# Shaping a nanobody against MazF

Our target is MazF, a bacterial endoribonuclease. The site we are looking at spans several strands and their adjoining loops, and mixes hydrophobic side chains with basic ones and accessible backbone.

Target sequence: MSIKQFDIIYIDLNPTRGREKQNIRPCLVINNQMMIDGTEFVWVVPITNRELRYPTDIELKTKKGLVSGVIDTIQIRALDLNARQHNYKDALQDNLKSKVLKAIQTYLNPNY

Starting nanobody: ELQLVESGGGLVQAGGSLTVSCAASGDTFGIVIMGWSRQAPGKERELVAEILNSGFISYADTVKGRFTISRDNAKNTLYLQMNSLKPEDTAMYYCAANDGRTSPGEYDHWGQGTQVTVSG

Backbone model:
């Protein structure tokens, strides 16, 4: 298995419903490597070309510079890598890893 | 059968602008990604820009801010607007498509290319 935590992958998000992001788009892998390797599931957040709008939006910077945009931390998806066509594209710059994890943790904080 | 035909290449002075086009015909349903790659003599082909069926657009660092990819779905035509051209942009420019049968980010249909030459 070649997909790592904090990789940027192209993956087909369909099927979807309602306001869920759909079709093939870049996604950031956020679950840790032990869980990826043990379950072959990834937890992903999609990347979009929109302007920064929400407090949890993070401007994406990647190691190879191949993907830019906004990390949409609201739309976390759990996806089975064996059931979906996907491909590695890039990886998140190291200096953004903590910021991404903190943004996601905000949604899990029971004191809001 | 899916066919991709590029046009619009030519000779342009450094600092100039040029738009290349790619007409897709035949079995165009199922196209999920289209893109432009280029190959200069003696160099490997490199991806320049791509547009995914989500509307997401990606550019190579070397062309960001200068090149714009767009797609007219009604005409099945892909465009690349190239501004502020440099001699380093000289290459054969290829249109490419993924029809959903291979991994995203791979291309299985290619045009024959259109030459862009930038003189200093």
């Amino acid at each position: 298995m070649s997909i790592k935590q904090f990789d940027i992958i192209y993956i087909d998000l369909n099927p979807t419903r309602g306001r869920e992001k759909q079709n093939i788009r870049p996604c950031l892998v956020i679950n840790n490597q032990m869980m990826i390797d043990g379950t072959e599931f990834v937890w992903v957040v999609p990347i979009t070309n929109r302007e920064l709008r929400y407090p949890t939006d993070i401007e994406l910077k990647t190691k190879k510079g191949l993907v830019s945009g906004v990390i949409d931390t609201i739309q976390i998806r759990a996806l089975d890598l064996n059931a979906r066509q996907h491909n590695y594209k890039d990886a998140l710059q190291d200096n953004l890893k903590s910021k991404v994890l903190k943004a996601i943790q905000t949604y899990l904080n029971p004191n809001y | 059968e899916l066919q991709l035909v590029e046009s619009g290449g030519g000779l342009v002075q450094a600092g100039g602008s040029l738009t290349v086009s790619c007409a897709a015909s035949g079995d165009t349903f199922g196209i999920v990604i289209m893109g432009w790659s280029r190959q200069a003599p003696g160099k490997e082909r490199e991806l320049v820009a791509e547009i995914l069926n989500s509307g997401f657009i990606s550019y190579a660092d070397t062309v960001k801010g200068r090149f714009t990819i767009s797609r007219d779905n009604a005409k099945n035509t892909l465009y690349l607007q190239m501004n502020s051209l440099k001699p380093e942009d000289t290459a054969m420019y290829y249109c490419a498509a993924n029809d959903g049968r291979t991994s995203p980010g791979e291309y299985d249909h290619w045009g024959q290319g259109t030459q862009v030459t930038v003189s200093g």

Every structure and change in binding here comes from a computational prediction, not from an experiment. Numbering runs sequentially along each chain rather than by an antibody scheme.

At the start, all three binder CDRs meet at the target's Ile24. CDR2 also reaches the target's Tyr10, Pro26, Asn49 and Lys89, while CDR3 lies against Gln85 to Asn87. Each trial edits the best design so far, which we call the incumbent.

## Trial 1: F56Y

We begin with the binder's Phe56, in CDR2, which rests on the target's Pro26, Ile47, Thr48, Asn49 and Val67. Tyrosine here is predicted to be neutral, so the incumbent stays. It hydrogen-bonds to the backbone of target Ser68 but leaves Ile47 and Val67, perhaps an even trade.

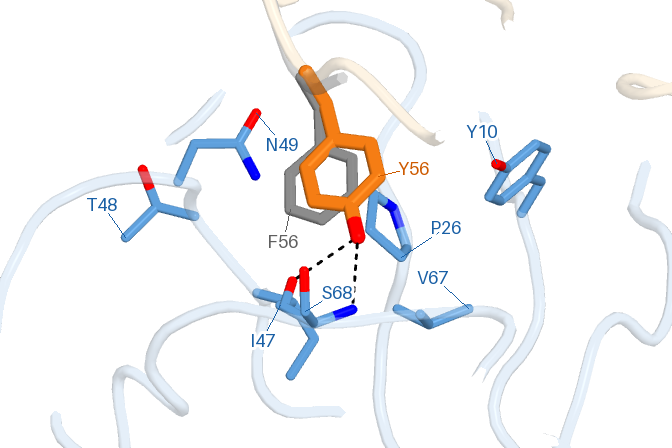
F56Y near Pro26, Asn49 and Ser68, with the old side chain gray, the new one orange and target residues blue. Each close-up shows one of several predicted models, with close polar atoms joined by dashes; the text follows the consensus of the predictions, so the two can differ.

## Trial 2: L52H and F56I

Now Phe56 changes along with CDR2's Leu52, which covers the target's Tyr10, Ile24 and Arg25. The pair is predicted to be severely damaging, and no reliable pose emerges. A polar histidine may suit that patch poorly, or the ring at 56 may be missed.

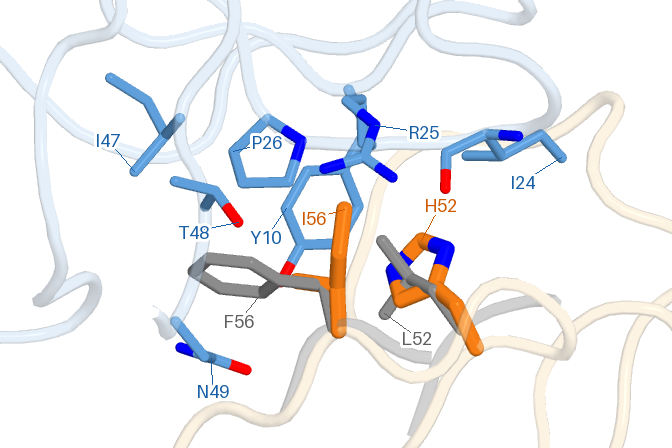
L52H and F56I overlaid on the earlier pose, near target Tyr10, Ile24 and Pro26.

## Trial 3: V32L and S103L

Val32 in CDR1 touches the target's Ile24, while Ser103 in CDR3 only grazes Gln85, His86 and Asn87. Two leucines are predicted to be beneficial, and we keep both. Leu32 still meets Ile24, and Leu103 and its neighbor Pro104 now pack against Asn87. Extra buried surface plausibly helps, though neither edit can claim the credit.

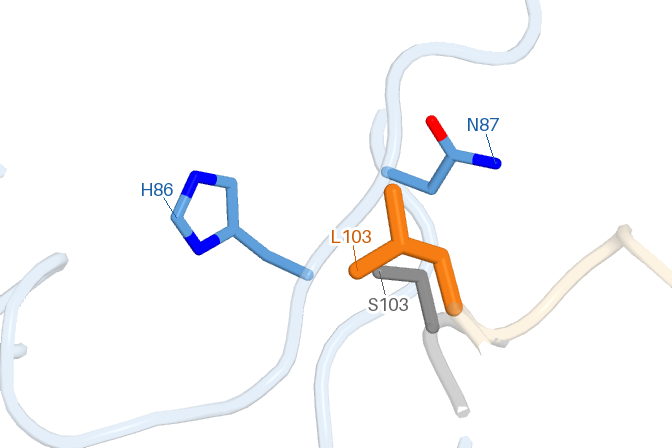
S103L beside target His86 and Asn87.

## Trial 4: L32N, L52F, I57L and S58N

The binder's Leu32 and Leu52 share the target's Ile24. Further along CDR2, Ile57 bonds through its backbone to target Asn49, and Ser58 brushes Tyr10 and Leu66. Together these edits are predicted to stabilize the complex, giving a new incumbent.

Asn58 now hydrogen-bonds to the target's Tyr10 and the backbone of Leu66 and Ser68. Asn32 bonds to target Gln22, Phe52 reaches Pro26, and Leu57 keeps the backbone bond. The binder's Tyr59 and Asp61 gain backbone bonds too, although Ile33 and Asn53 lose contacts. The richer polar network may explain the gain, but so may the new ring.

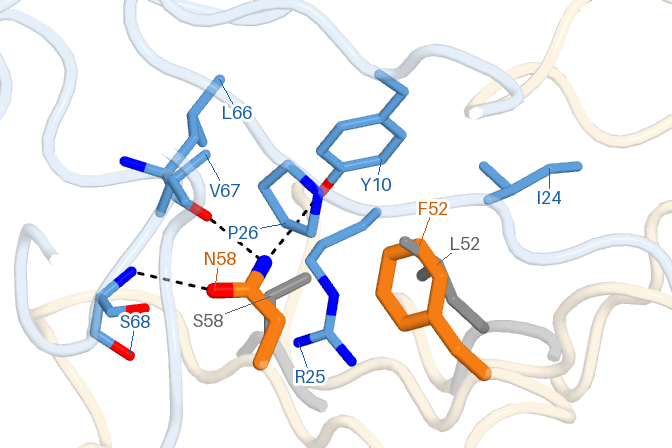
L52F and S58N among target Tyr10, Pro26, Leu66 and Ser68.

## Trial 5: L57I and N58A

Here binder position 57 returns to isoleucine, and Asn58, which bridges the target's Tyr10 and Leu66 loop, becomes alanine. We expect a much weaker binder. Its placement is uncertain, but since an earlier incumbent carried Ile57, suspicion falls on the missing amide.

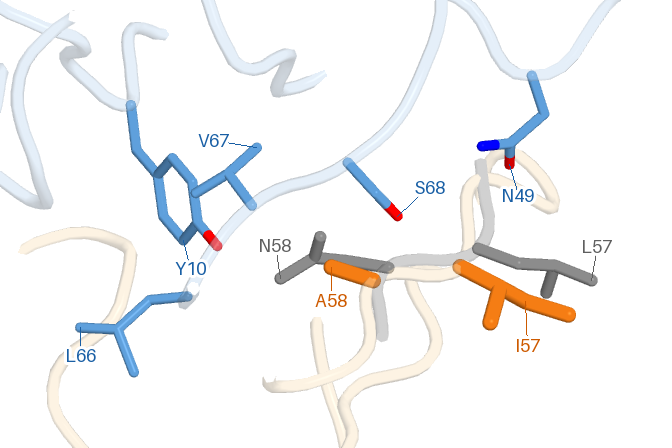
L57I and N58A with target Tyr10, Asn49 and Leu66.

## Trial 6: E50V, G55V, P104L and G105M

CDR2's Glu50 bonds to the target's Tyr10 and forms a salt bridge with Lys89. CDR3's Pro104 nestles among target Tyr10, Ile24, Gln85 and His86, while both glycines make little contact. This set is predicted to be highly deleterious, with no dependable pose. Lost charge pairing and altered loop shape are both candidates.

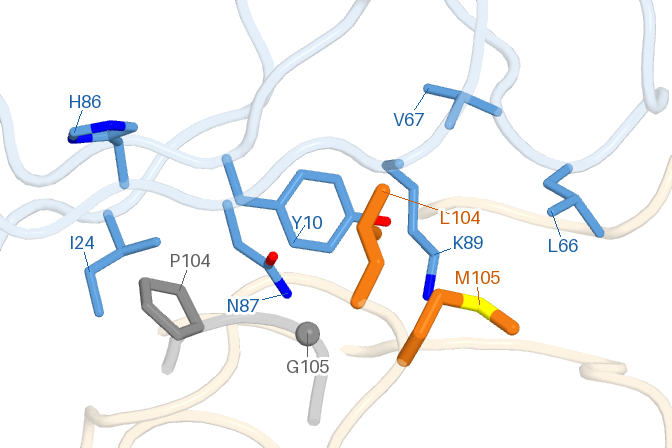
P104L and G105M on the earlier pose, near target Tyr10, Asn87 and Lys89.

## Trial 7: L57Q

The binder's Leu57 holds target Asn49 through its main chain. Glutamine is predicted to be tolerated, without gain, so leucine stays. The same bond persists, which probably explains why the swap matters so little.

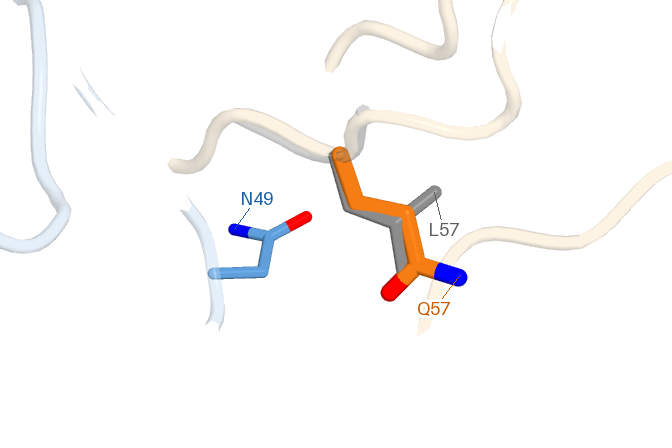
L57Q beside target Asn49.

## Trial 8: F56Q and Y59Q

Two CDR2 aromatics become glutamine: Phe56, on the target's Pro26 and Ile47 to Asn49, and Tyr59, whose backbone bonds to Ser68. The prediction is strong destabilization. No trustworthy pose results, so lost ring packing is only a guess at the cause.

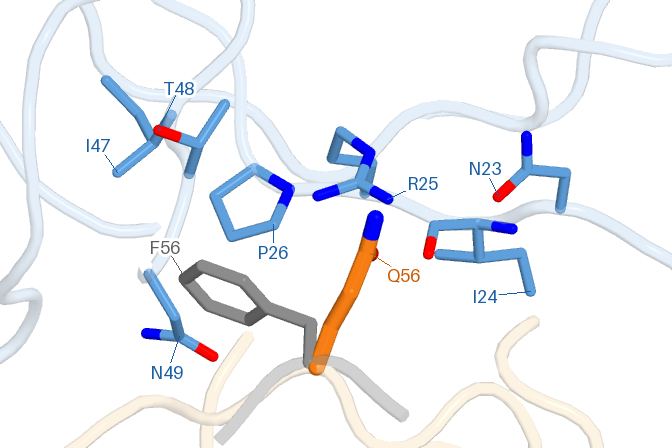
F56Q superimposed on the earlier pose, by target Pro26, Ile47 and Asn49.

## Trial 9: L103F and G105T

In CDR3, Leu103 leans on the target's Asn87, and Gly105 skims Tyr10, Asn87 and Lys89. The variant is expected to be a weaker binder. Yet Phe103 spreads onto target Tyr10, Ile11, Ile24, Gln85 and His86, and Thr105 bonds to Asn87, while Pro104 loses Gln85. The contacts don't readily explain this result.

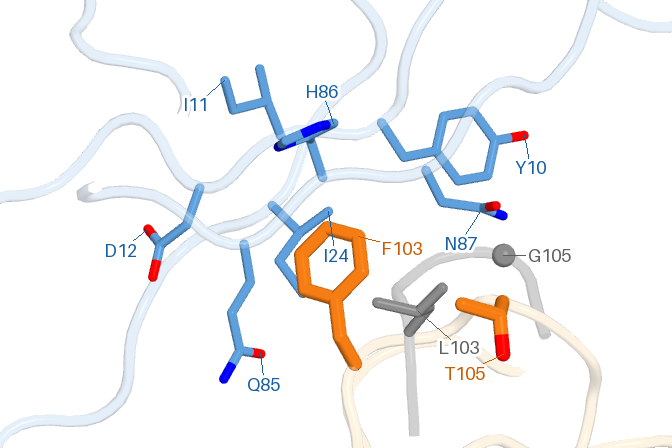
L103F and G105T against target Tyr10, Ile24 and Asn87.

## Trial 10: E50D, N58L, Y59R and T102V

The binder's Glu50 and Asn58 both bond to target Tyr10, Tyr59 holds Ser68, and CDR3's Thr102 hardly reaches Gln85. Replacing them is predicted to be very damaging, and the pose is unresolved. Aspartate may be too short, and leucine cannot make the amide's hydrogen bonds.

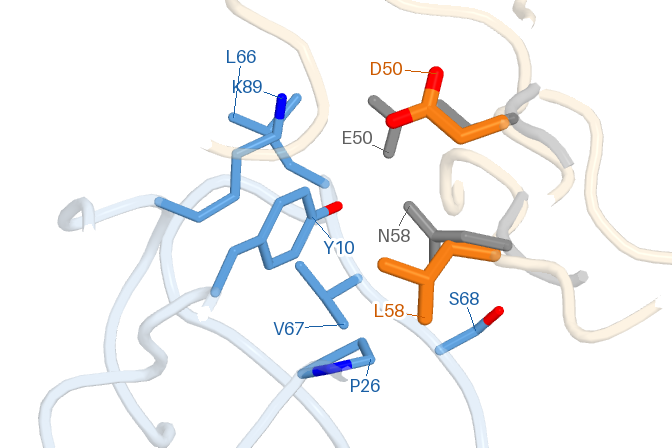
E50D and N58L placed on the earlier pose, near target Tyr10, Ser68 and Lys89.

## Trial 11: S54D

In the incumbent, CDR2's Ser54 sits at the fringe of the target's Asn23, Ile24 and Arg25. Aspartate is predicted to be advantageous, and we carry it forward. It forms a salt bridge with Arg25. The binder's Phe56 now packs there too, Ile33 regains Ile24, and Asn32 adds a bond to the backbone of target Gln22. This edit stands alone, so it earns the credit, most likely through charge pairing.

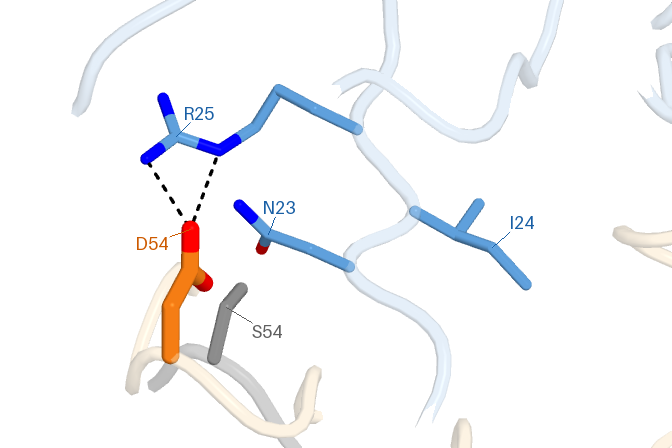
S54D alongside target Asn23, Ile24 and Arg25.

## Trial 12: F56Q and G105I

The binder's Phe56 now spans target Arg25, Pro26 and Ile47 to Asn49, while Gly105 lies loosely by Tyr10 and Lys89. These edits are predicted to destabilize the complex greatly. Gln56 bonds to Arg25 and the Ile47 backbone, and Ile105 finds new packing, but Gln56 leaves Pro26 and binder Asn32 releases Gln22. Apparently the new contacts cannot replace the old.

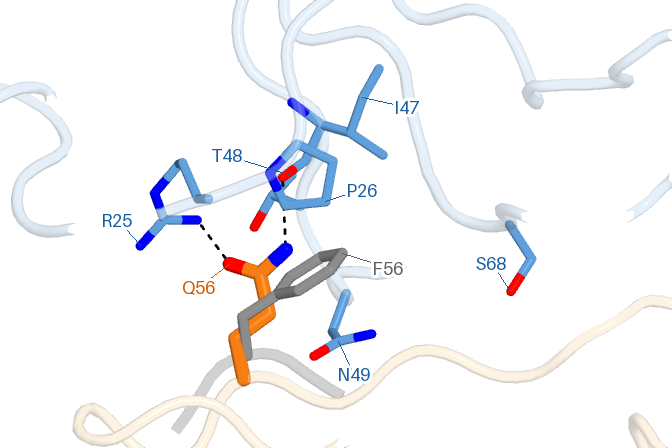
F56Q among target Arg25, Pro26 and Ile47.

## Trial 13: I33F, F52V, N53H and F56L

The binder's Ile33 touches target Ile24, Asn53 bonds to the Gln22 backbone, and both phenylalanines cover Arg25 and Pro26. A far weaker binder is expected, with no convincing pose. Smaller side chains at 52 and 56 may leave that surface poorly covered.

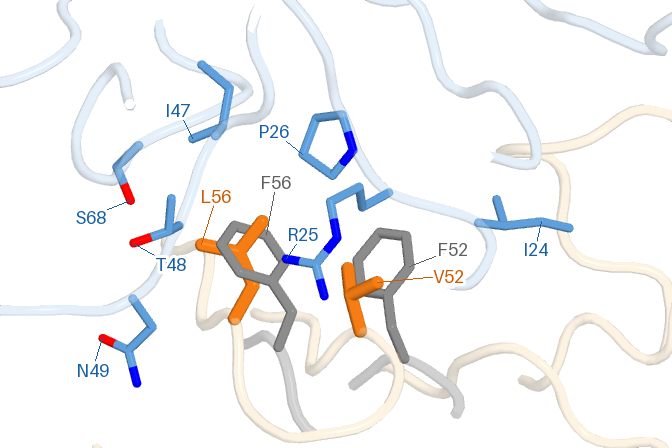
F52V and F56L with target Ile24, Arg25 and Pro26.

## Trial 14: N32S, E50G, P104W and G105Y

These edits span all three CDRs: Asn32 holds target Gln22, Glu50 pairs with Lys89, and Pro104, next to Gly105, sits on Tyr10 and Ile24. The combination is predicted to be strongly deleterious. It cannot be placed reliably, perhaps because polar anchors vanish while bulky rings crowd CDR3.

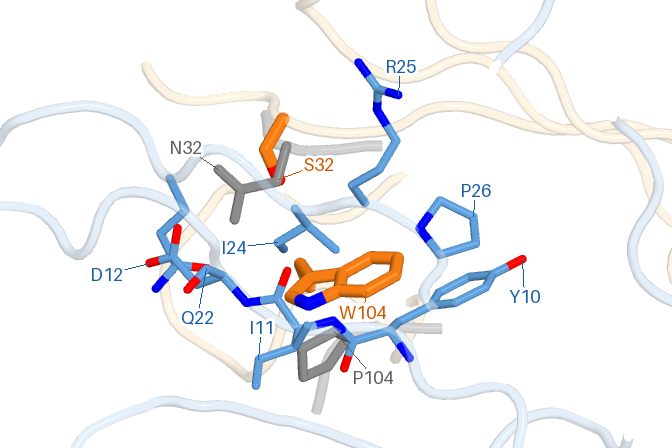
N32S and P104W on the earlier pose, near target Tyr10, Gln22 and Ile24.

## Trial 15: N32V and F52L

Two binder residues revert to their starting identities: Asn32, bonded to target Gln22, and Phe52, lying across Tyr10 and Ile24 to Pro26. Reversion is predicted to be damaging. Val32 packs without hydrogen bonding, and Leu52 retains only Ile24. Either loss could be responsible.

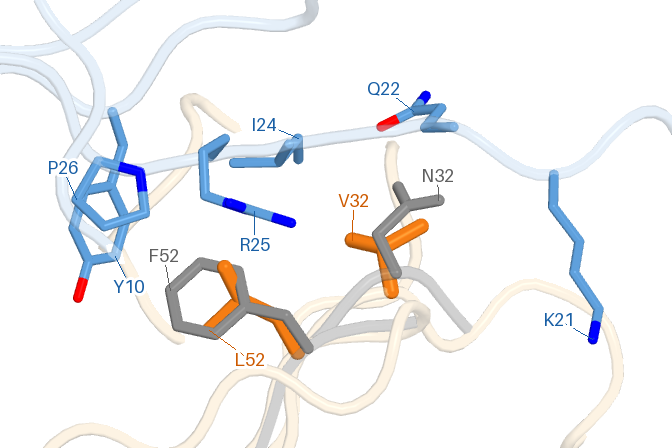
N32V and F52L facing target Tyr10, Gln22 and Ile24.

## Trial 16: L57T and Y59W

The binder's Leu57 and Tyr59 use their backbones to hold target Asn49 and Ser68. Changing both is predicted to be sharply destabilizing. Thr57 adds a bond to Asn49, but Trp59 loses the Ser68 bond and binder Asn32 lets go of Gln22, suggesting that the whole nanobody shifts.

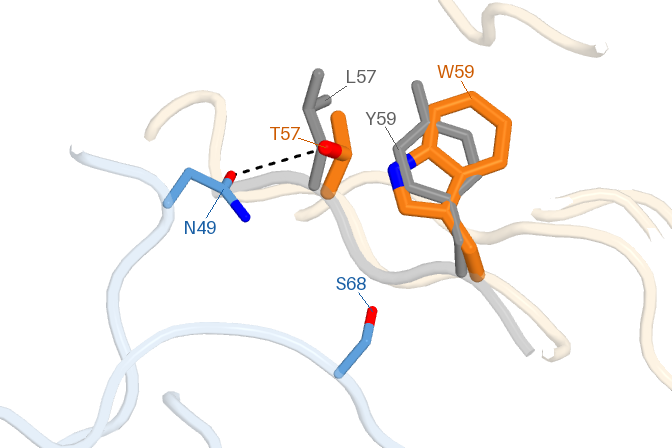
L57T and Y59W by target Asn49 and Ser68.

## Trial 17: F52D and P104H

The binder's Phe52 and Pro104 both press on the target's Tyr10 and Ile24. With polar replacements, we expect a much weaker binder. No credible pose appears, plausibly because this patch needs nonpolar cover.

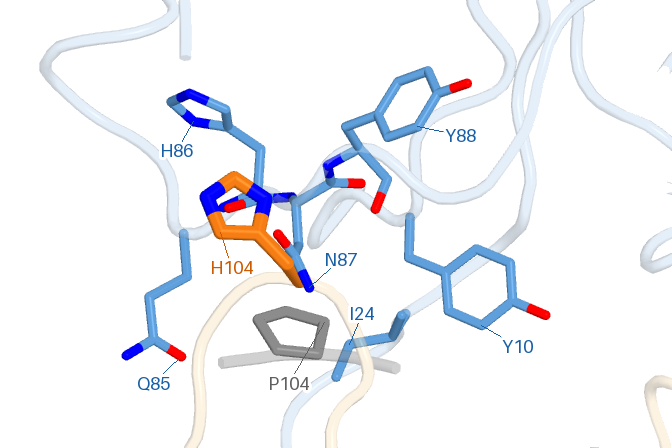
P104H overlaid on the earlier pose, near target Tyr10, Ile24 and His86.

## The resulting design: V32N, L52F, S54D, I57L, S58N and S103L

The best design is the incumbent from trial 11, which is expected to be a far stronger binder than the start and has a confidently predicted interface.

Final sequence: ELQLVESGGGLVQAGGSLTVSCAASGDTFGINIMGWSRQAPGKERELVAEIFNDGFLNYADTVKGRFTISRDNAKNTLYLQMNSLKPEDTAMYYCAANDGRTLPGEYDHWGQGTQVTVSG

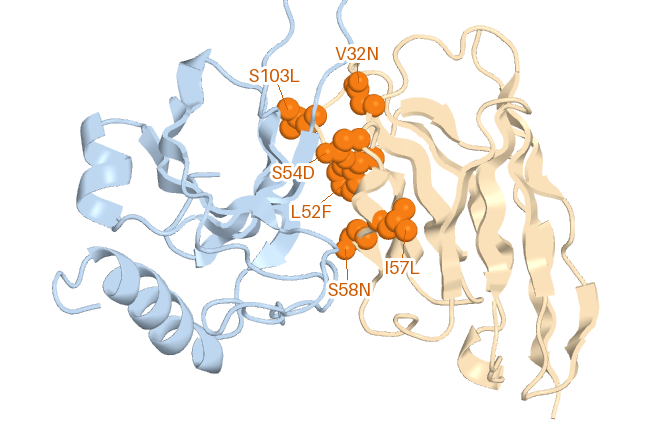
The final complex, with the target pale blue, the binder pale orange and side chains that differ from the start as orange spheres.

So what does MazF want? The predictions favor an interface carried by CDR2. They prefer aromatic rings at binder positions 52 and 56, covering the target's Tyr10, Ile24 to Pro26, and Ile47 to Asn49. They favor acids opposite the target's bases, with Glu50 facing Lys89 and Asp54 facing Arg25, the latter being the only gain traced to a single edit. They also favor amides, with Asn58 bridging target Tyr10 and the Leu66 loop, and Asn32 holding Gln22.

In CDR3, the favored arrangement is Leu103, Pro104 and Gly105. Binder position 57 works through its backbone and accepts leucine or glutamine, while Tyr59 is best left alone. Although the evidence comes from combined edits, the predictions argue against removing the rings at 52 and 56, stripping the polar groups at 50 and 58, or adding bulk at 104 and 105, even when new contacts appear.